# Editing a minibinder against a Leptospira helix-turn-helix protein

The target is a DNA-binding helix-turn-helix protein from Leptospira, possibly a single domain of it. The site combines helices and loops, and the binder is an 81-residue miniprotein that meets it with two helices. Every structure and outcome here is a computed prediction, not a measurement.

Target sequence: MNGSKLNHFLDSKGFIDEELRLPDFATDLGLTTHQASYYLNRYLNMSFTDFLQFHRINEVKNMIRINANYYLLNIALECGFNSASSFHRACVKYTGKSPRDLRQELFLNEDSSNTILQKPKIQSDS

Starting binder: NLSGMTDFEIIKKATAEALADRILDLFDRAKKYEEKWEKYASKGKKSKKDKKKMKKYDKKQRKLVRQYREARKALKAVRAL

On the target, the site includes helical residues L73, N74, L77, A84, S85 and H88, the G80–S83 loop, acidic E18 and E19, and the K119–D125 stretch near the C-terminus. Each variant is made from and compared with the reference, the best design so far, and replaces it only by ranking higher.

## 1. F27M

Problem: The binder's F27, on helix 1, lies against target Y71, L73, N74, L77 and P120. What happens with methionine there?

Solution: The variant ranks lower. M27 keeps only target L73 and N74, and binder D58 loses its hydrogen bond to target S83. A slim chain probably covers this largely nonpolar patch less fully than a ring.

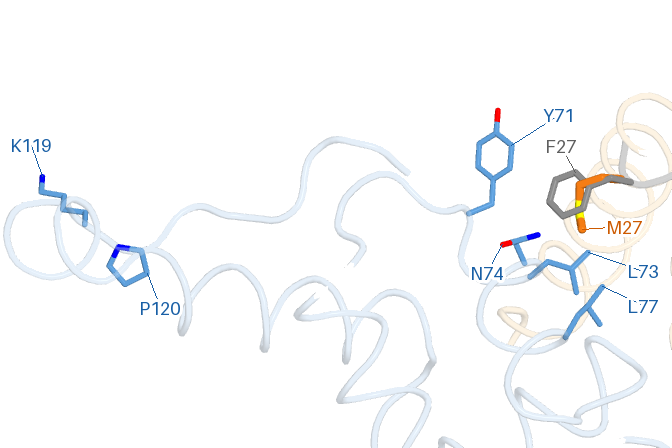
F27M near target Y71, L73, L77 and P120, with the old side chain gray, the new one orange and target residues blue. Each close-up shows one of several predicted models, with close polar atoms joined by dashes; some don't hold up in repeat predictions, and the text doesn't count them.

## 2. F27H

Problem: How does histidine fare in place of the same phenylalanine, among target Y71, L73, N74, L77 and P120?

Solution: The predicted loss is large. H27 reaches only target L73 and P120. Its smaller, polar ring appears to suit this greasy surface even less than methionine does.

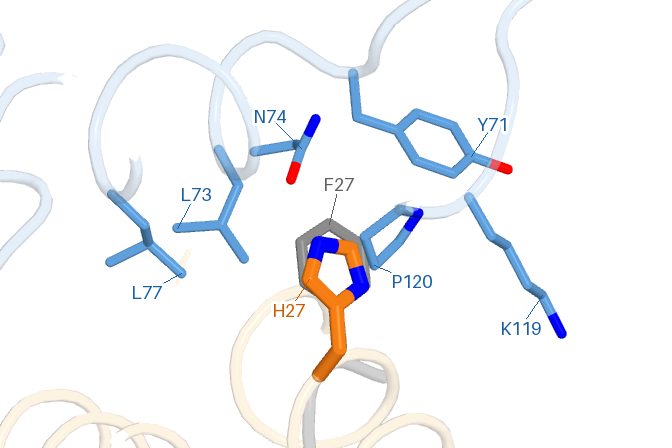
F27H beside target Y71, L73, L77 and P120.

## 3. D58H

Problem: On helix 2, the binder's D58 hydrogen-bonds to target S83 and S85. What does histidine do here?

Solution: It brings a predicted loss. H58 bonds only to target S85, although binder R72 gains a hydrogen bond to the target's K121 backbone. The bulkier ring may fit awkwardly beside the serines.

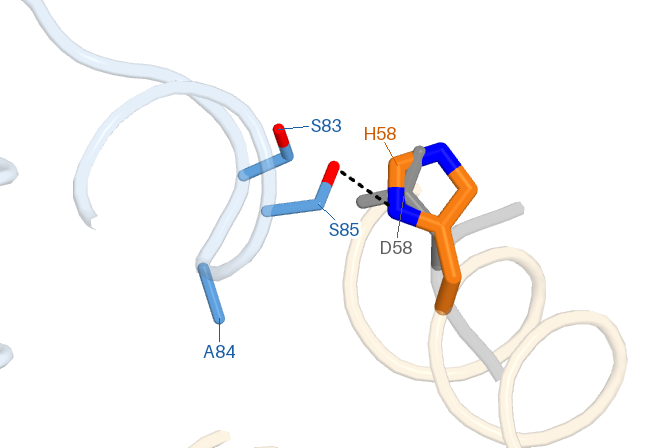
D58H with target S83, A84 and S85.

## 4. D58N

Problem: What if that aspartate, bonded to target S83 and S85, becomes asparagine?

Solution: The ranking is about the same, so D58 stays. N58 bonds to target S83 and the S85 backbone, suggesting that a short polar side chain matters more here than charge.

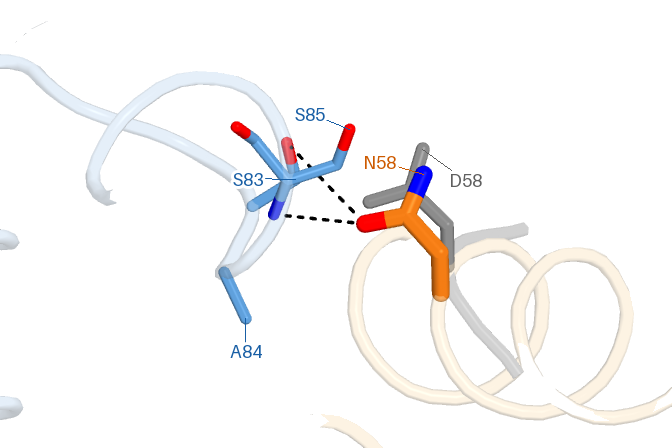
D58N with target S83, A84 and S85.

## 5. E34K

Problem: The binder's E34, on helix 1, rests against target A84. What follows from reversing its charge?

Solution: The variant ranks far lower, and the binder cannot be placed reliably. Lysine's length or positive charge may be unwelcome here, but there are no dependable contacts to say which.

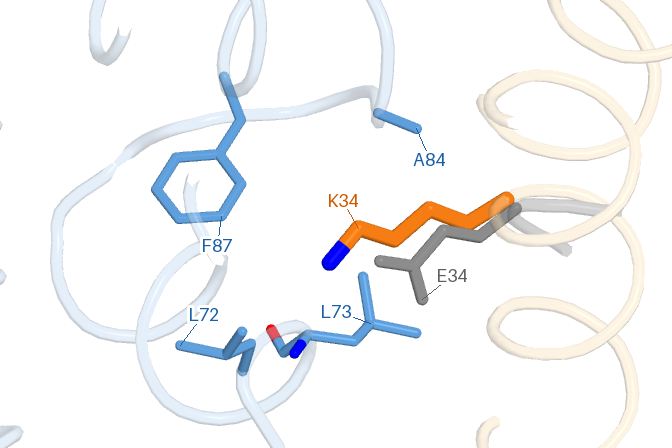
E34K laid onto the earlier pose, near target L73, A84 and F87.

## 6. V65I

Problem: The binder's V65, on helix 2, touches target L77 and N82. How does isoleucine, one carbon larger, compare?

Solution: It gives a predicted gain, and V65I enters the reference. I65 touches the same residues and plausibly fills the space beside them better. Elsewhere, binder R79 gains contact with target D125, while binder Q61 loses contact with target S83.

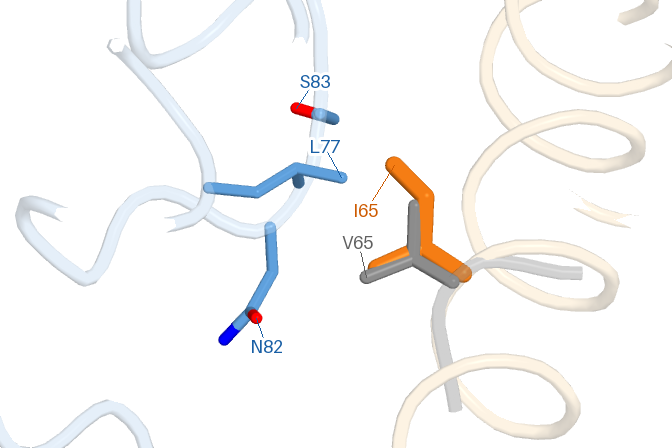
V65I beside target L77, N82 and S83.

## 7. Y68R

Problem: The binder's Y68, on helix 2, leans on target L77. What is the effect of arginine?

Solution: A large predicted loss follows, with no trustworthy arrangement of the complex. A charged group is probably a poor substitute for an aromatic face against leucine.

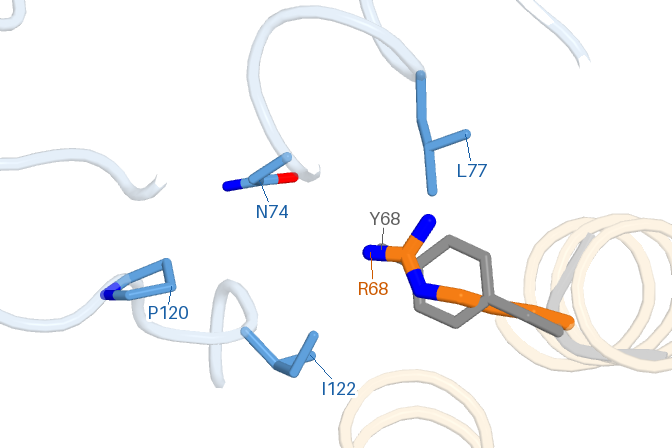
Y68R near target N74, L77, P120 and I122.

## 8. D58E+Q61M

Problem: On helix 2, binder D58 hydrogen-bonds to target S83 and S85, and binder Q61 to the target's A84 backbone. What do glutamate and methionine do together?

Solution: The pair ranks far lower and leaves the binder's position uncertain. Methionine lacks glutamine's hydrogen-bonding amide, and glutamate may overreach the serines, but neither edit is tested alone.

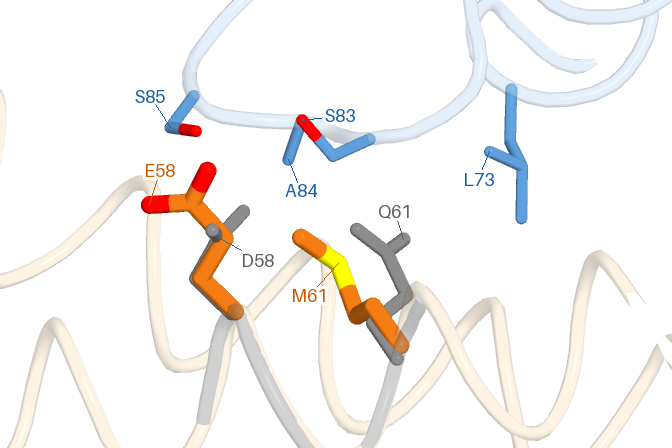
D58E+Q61M laid onto the earlier pose, near target L73, S83, A84 and S85.

## 9. R69Y

Problem: The binder's R69, on helix 2, forms a salt bridge with target E18 and hydrogen bonds with target N82 and the L77 and F81 backbones. How does tyrosine fare?

Solution: There is little predicted change, and R69 stays. Y69 lies against target E18 and L77 and keeps both backbone bonds, which suggests the salt bridge is replaceable.

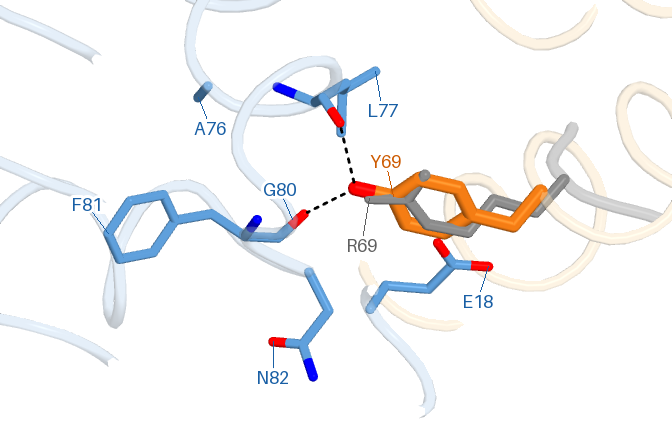
R69Y among target E18, L77, F81 and N82.

## 10. R69L

Problem: What if leucine replaces this arginine, with its links to target E18, L77, F81 and N82?

Solution: The result is a large predicted loss. L69 touches only target E18, and binder W37 and D58 lose contact with target A84 and S83 respectively. The likely cause is that leucine's side chain cannot hydrogen-bond to the target backbone, as arginine and tyrosine do.

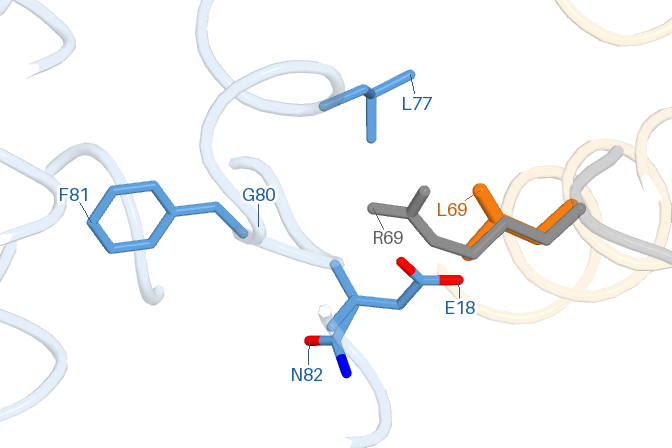
R69L among target E18, L77, F81 and N82.

## 11. R62Y+R72V

Problem: On helix 2, binder R62 touches and hydrogen-bonds to target S83, while binder R72 grazes target E78, P120 and K121. What comes of replacing both?

Solution: This variant ranks far lower, and its docking is unreliable. Losing the serine bond or the positive charges could matter, but the two edits cannot be separated.

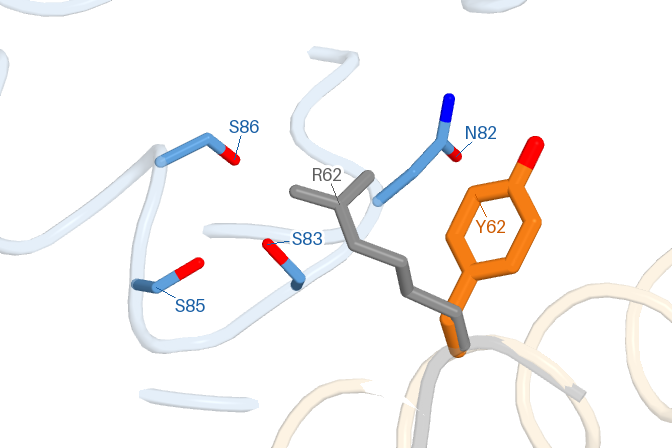
R62Y laid onto the earlier pose, near target N82, S83, S85 and S86.

## 12. W37Y

Problem: The binder's W37, on helix 1, covers target A84, S85 and H88. How does tyrosine compare?

Solution: The two rank about level, so W37 remains. Y37 covers the same residues, amid shifts that include a new hydrogen bond from binder E38 to target H88. Either aromatic ring seems adequate.

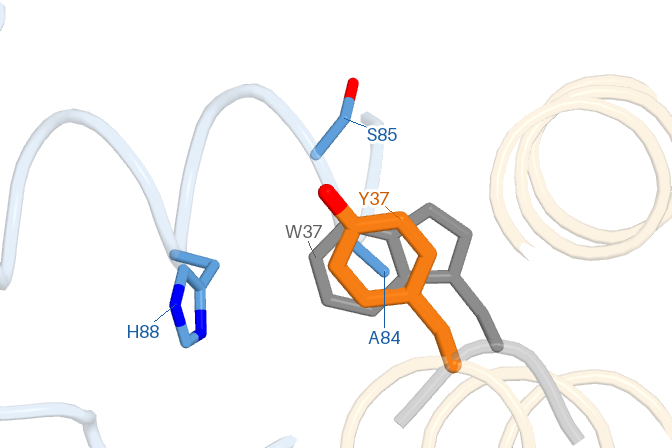
W37Y with target A84, S85 and H88.

## 13. L24E+Q61E

Problem: Binder L24, on helix 1, touches target I122, and binder Q61 bonds to the target's A84 backbone. What if both become glutamate?

Solution: The ranking hardly moves, and neither edit is kept. E24 trades target I122 for a salt bridge with K119. Binder E61 keeps the backbone bond and rests against target S83 and A84, and binder E38 pairs with target R100. The new contacts may offset the lost hydrophobic one.

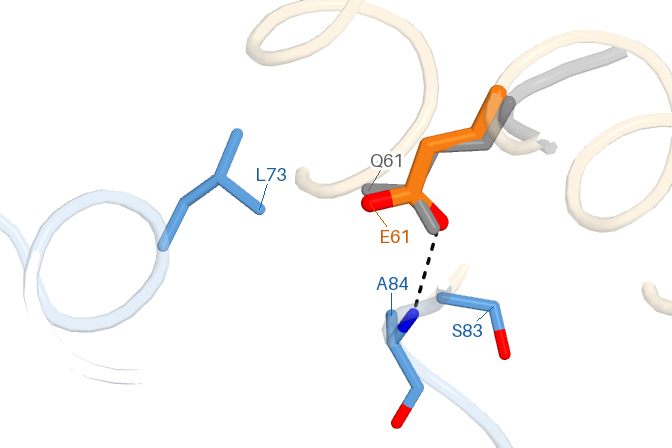
Q61E near target L73, S83 and A84.

## 14. R72K+A80V

Problem: On helix 2, binder R72 brushes target E78, P120 and K121, while binder A80 has no lasting contact. What do lysine and valine change?

Solution: The predicted outcome is about the same, and the reference stands. K72 forms a salt bridge with target E78, and V80 still finds no regular partner. That ion pair may be worth little if water competes for both charges.

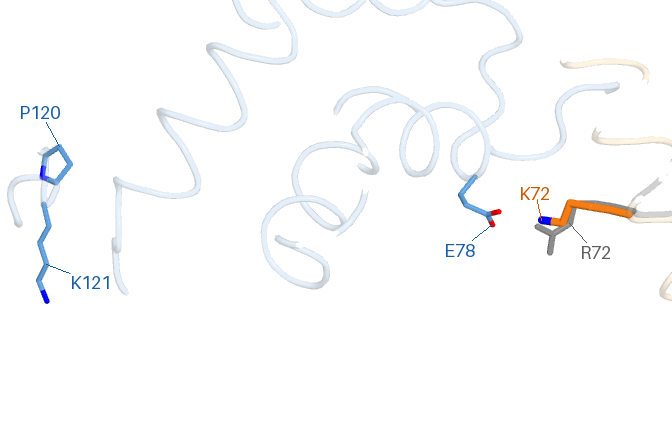
R72K near target E78, P120 and K121.

## 15. S42D+Q61D

Problem: Binder S42, on helix 1, makes no consistent contact, and binder Q61 bonds to the target's A84 backbone. What happens with aspartate at both?

Solution: The variant ranks higher, and both edits join V65I in the reference. D42 hydrogen-bonds to target H88, and D61 keeps the backbone bond. Target S83 gains contact with binder I65 but loses its bond to binder D58. The histidine bond or the shorter side chain at 61 could be responsible, but neither is isolated.

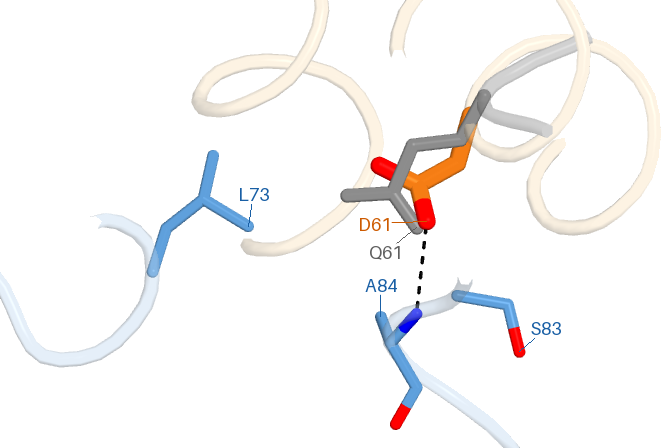
Q61D near target L73, S83 and A84.

## 16. R69I

Problem: Binder R69 still pairs with target E18 and bonds to target N82 and the L77 and F81 backbones. What does isoleucine do there?

Solution: It ranks far lower. Like leucine, I69 keeps only a contact with target E18, again pointing to the value of the backbone hydrogen bonds.

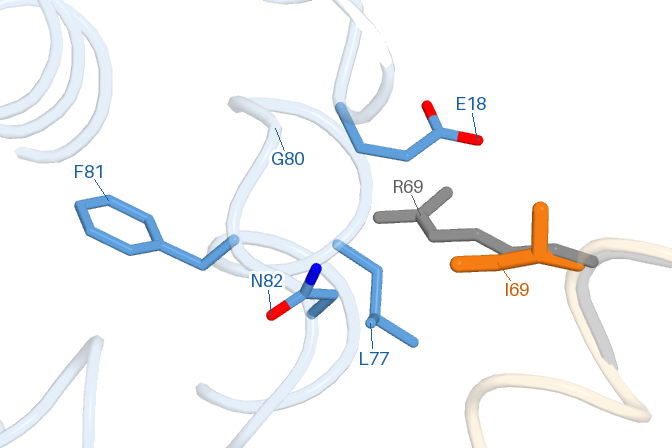
R69I among target E18, L77, F81 and N82.

## 17. K31N

Problem: The binder's K31, on helix 1, lies along target Y71. How does shorter, neutral asparagine fare?

Solution: The ranking is essentially unchanged, and K31 stays. N31 also touches target Y71, so this contact apparently needs neither lysine's length nor its charge.

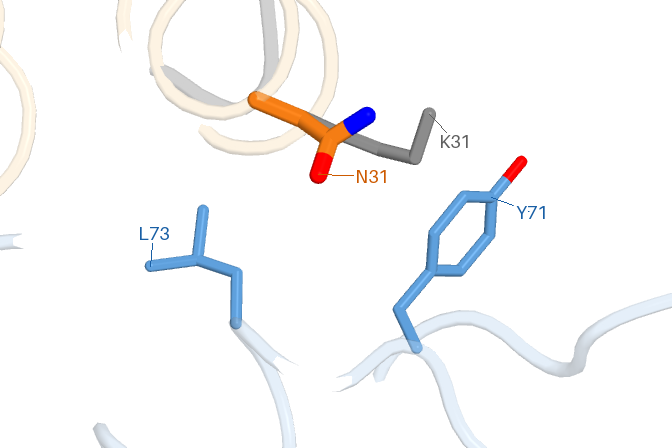
K31N beside target Y71 and L73.

## 18. F27H+A41D

Problem: On helix 1, binder F27 meets target Y71, L73, N74, L77, K119 and P120, and binder A41 touches target H88. What do histidine and aspartate bring?

Solution: They bring a large predicted loss, with no dependable placement of the binder. F27H alone ranks far lower in variant 2 and may explain this, leaving the effect of A41D unknown.

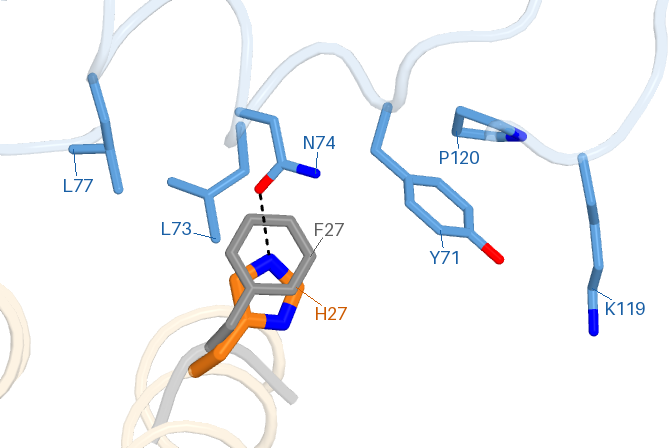
F27H among target Y71, L73, N74, L77, K119 and P120.

## 19. E34A

Problem: Binder E34 rests against target A84. What happens when it is trimmed to alanine?

Solution: A predicted gain puts E34A into the reference. A34 only skims target L73 and A84, while binder R79 regains contact with target D125. The contacts alone do not explain the gain. Given the lysine result, this spot may prefer a small, neutral side chain to a long, charged one.

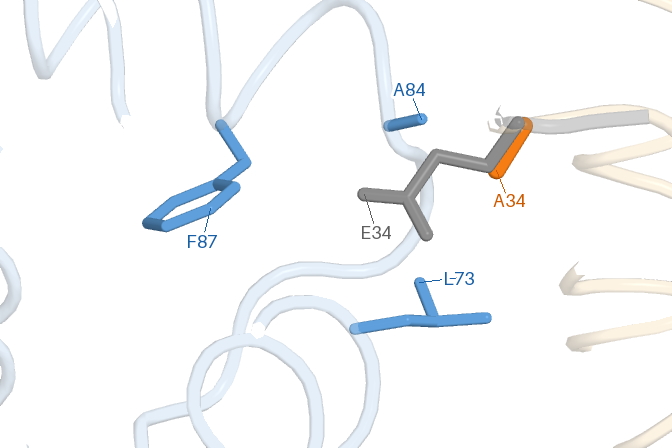
E34A near target L73, A84 and F87.

## The resulting design

The best design overall carries E34A+S42D+Q61D+V65I. It ranks far higher than the start, and its interface is predicted with confidence.

Final binder: NLSGMTDFEIIKKATAEALADRILDLFDRAKKYAEKWEKYADKGKKSKKDKKKMKKYDKKDRKLIRQYREARKALKAVRAL

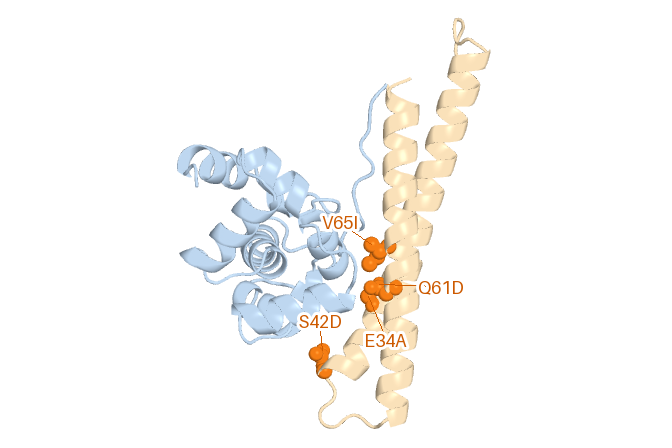
The whole final complex, with the target pale blue, the binder pale orange and side chains that differ from the start as orange spheres.

## What this target wants from a binder

The predictions favor hydrophobic cover around target L73, L77 and P120, supplied by binder F27, I65 and Y68. Isoleucine outranks valine at 65, while methionine or histidine at 27 and arginine at 68 are disfavored.

At binder position 69, they favor a long side chain that hydrogen-bonds to the target's L77 and F81 backbones. Arginine and tyrosine both serve, whereas leucine and isoleucine bring large predicted losses.

Facing target S83–H88, the favored binder has a short polar residue at 58 (aspartate or asparagine rather than histidine), a hydrogen-bonding one at 61, and tryptophan or tyrosine at 37. Aspartates at 42 and 61 give a predicted gain as a pair. Position 34 ranks best with alanine, and lysine is the residue to avoid there.

The predictions also argue against the pairs D58E+Q61M and R62Y+R72V. Variants that add salt bridges to target K119, E78 or R100 rank no higher, suggesting that close fit and well-placed hydrogen bonds count for more here than extra ion pairs.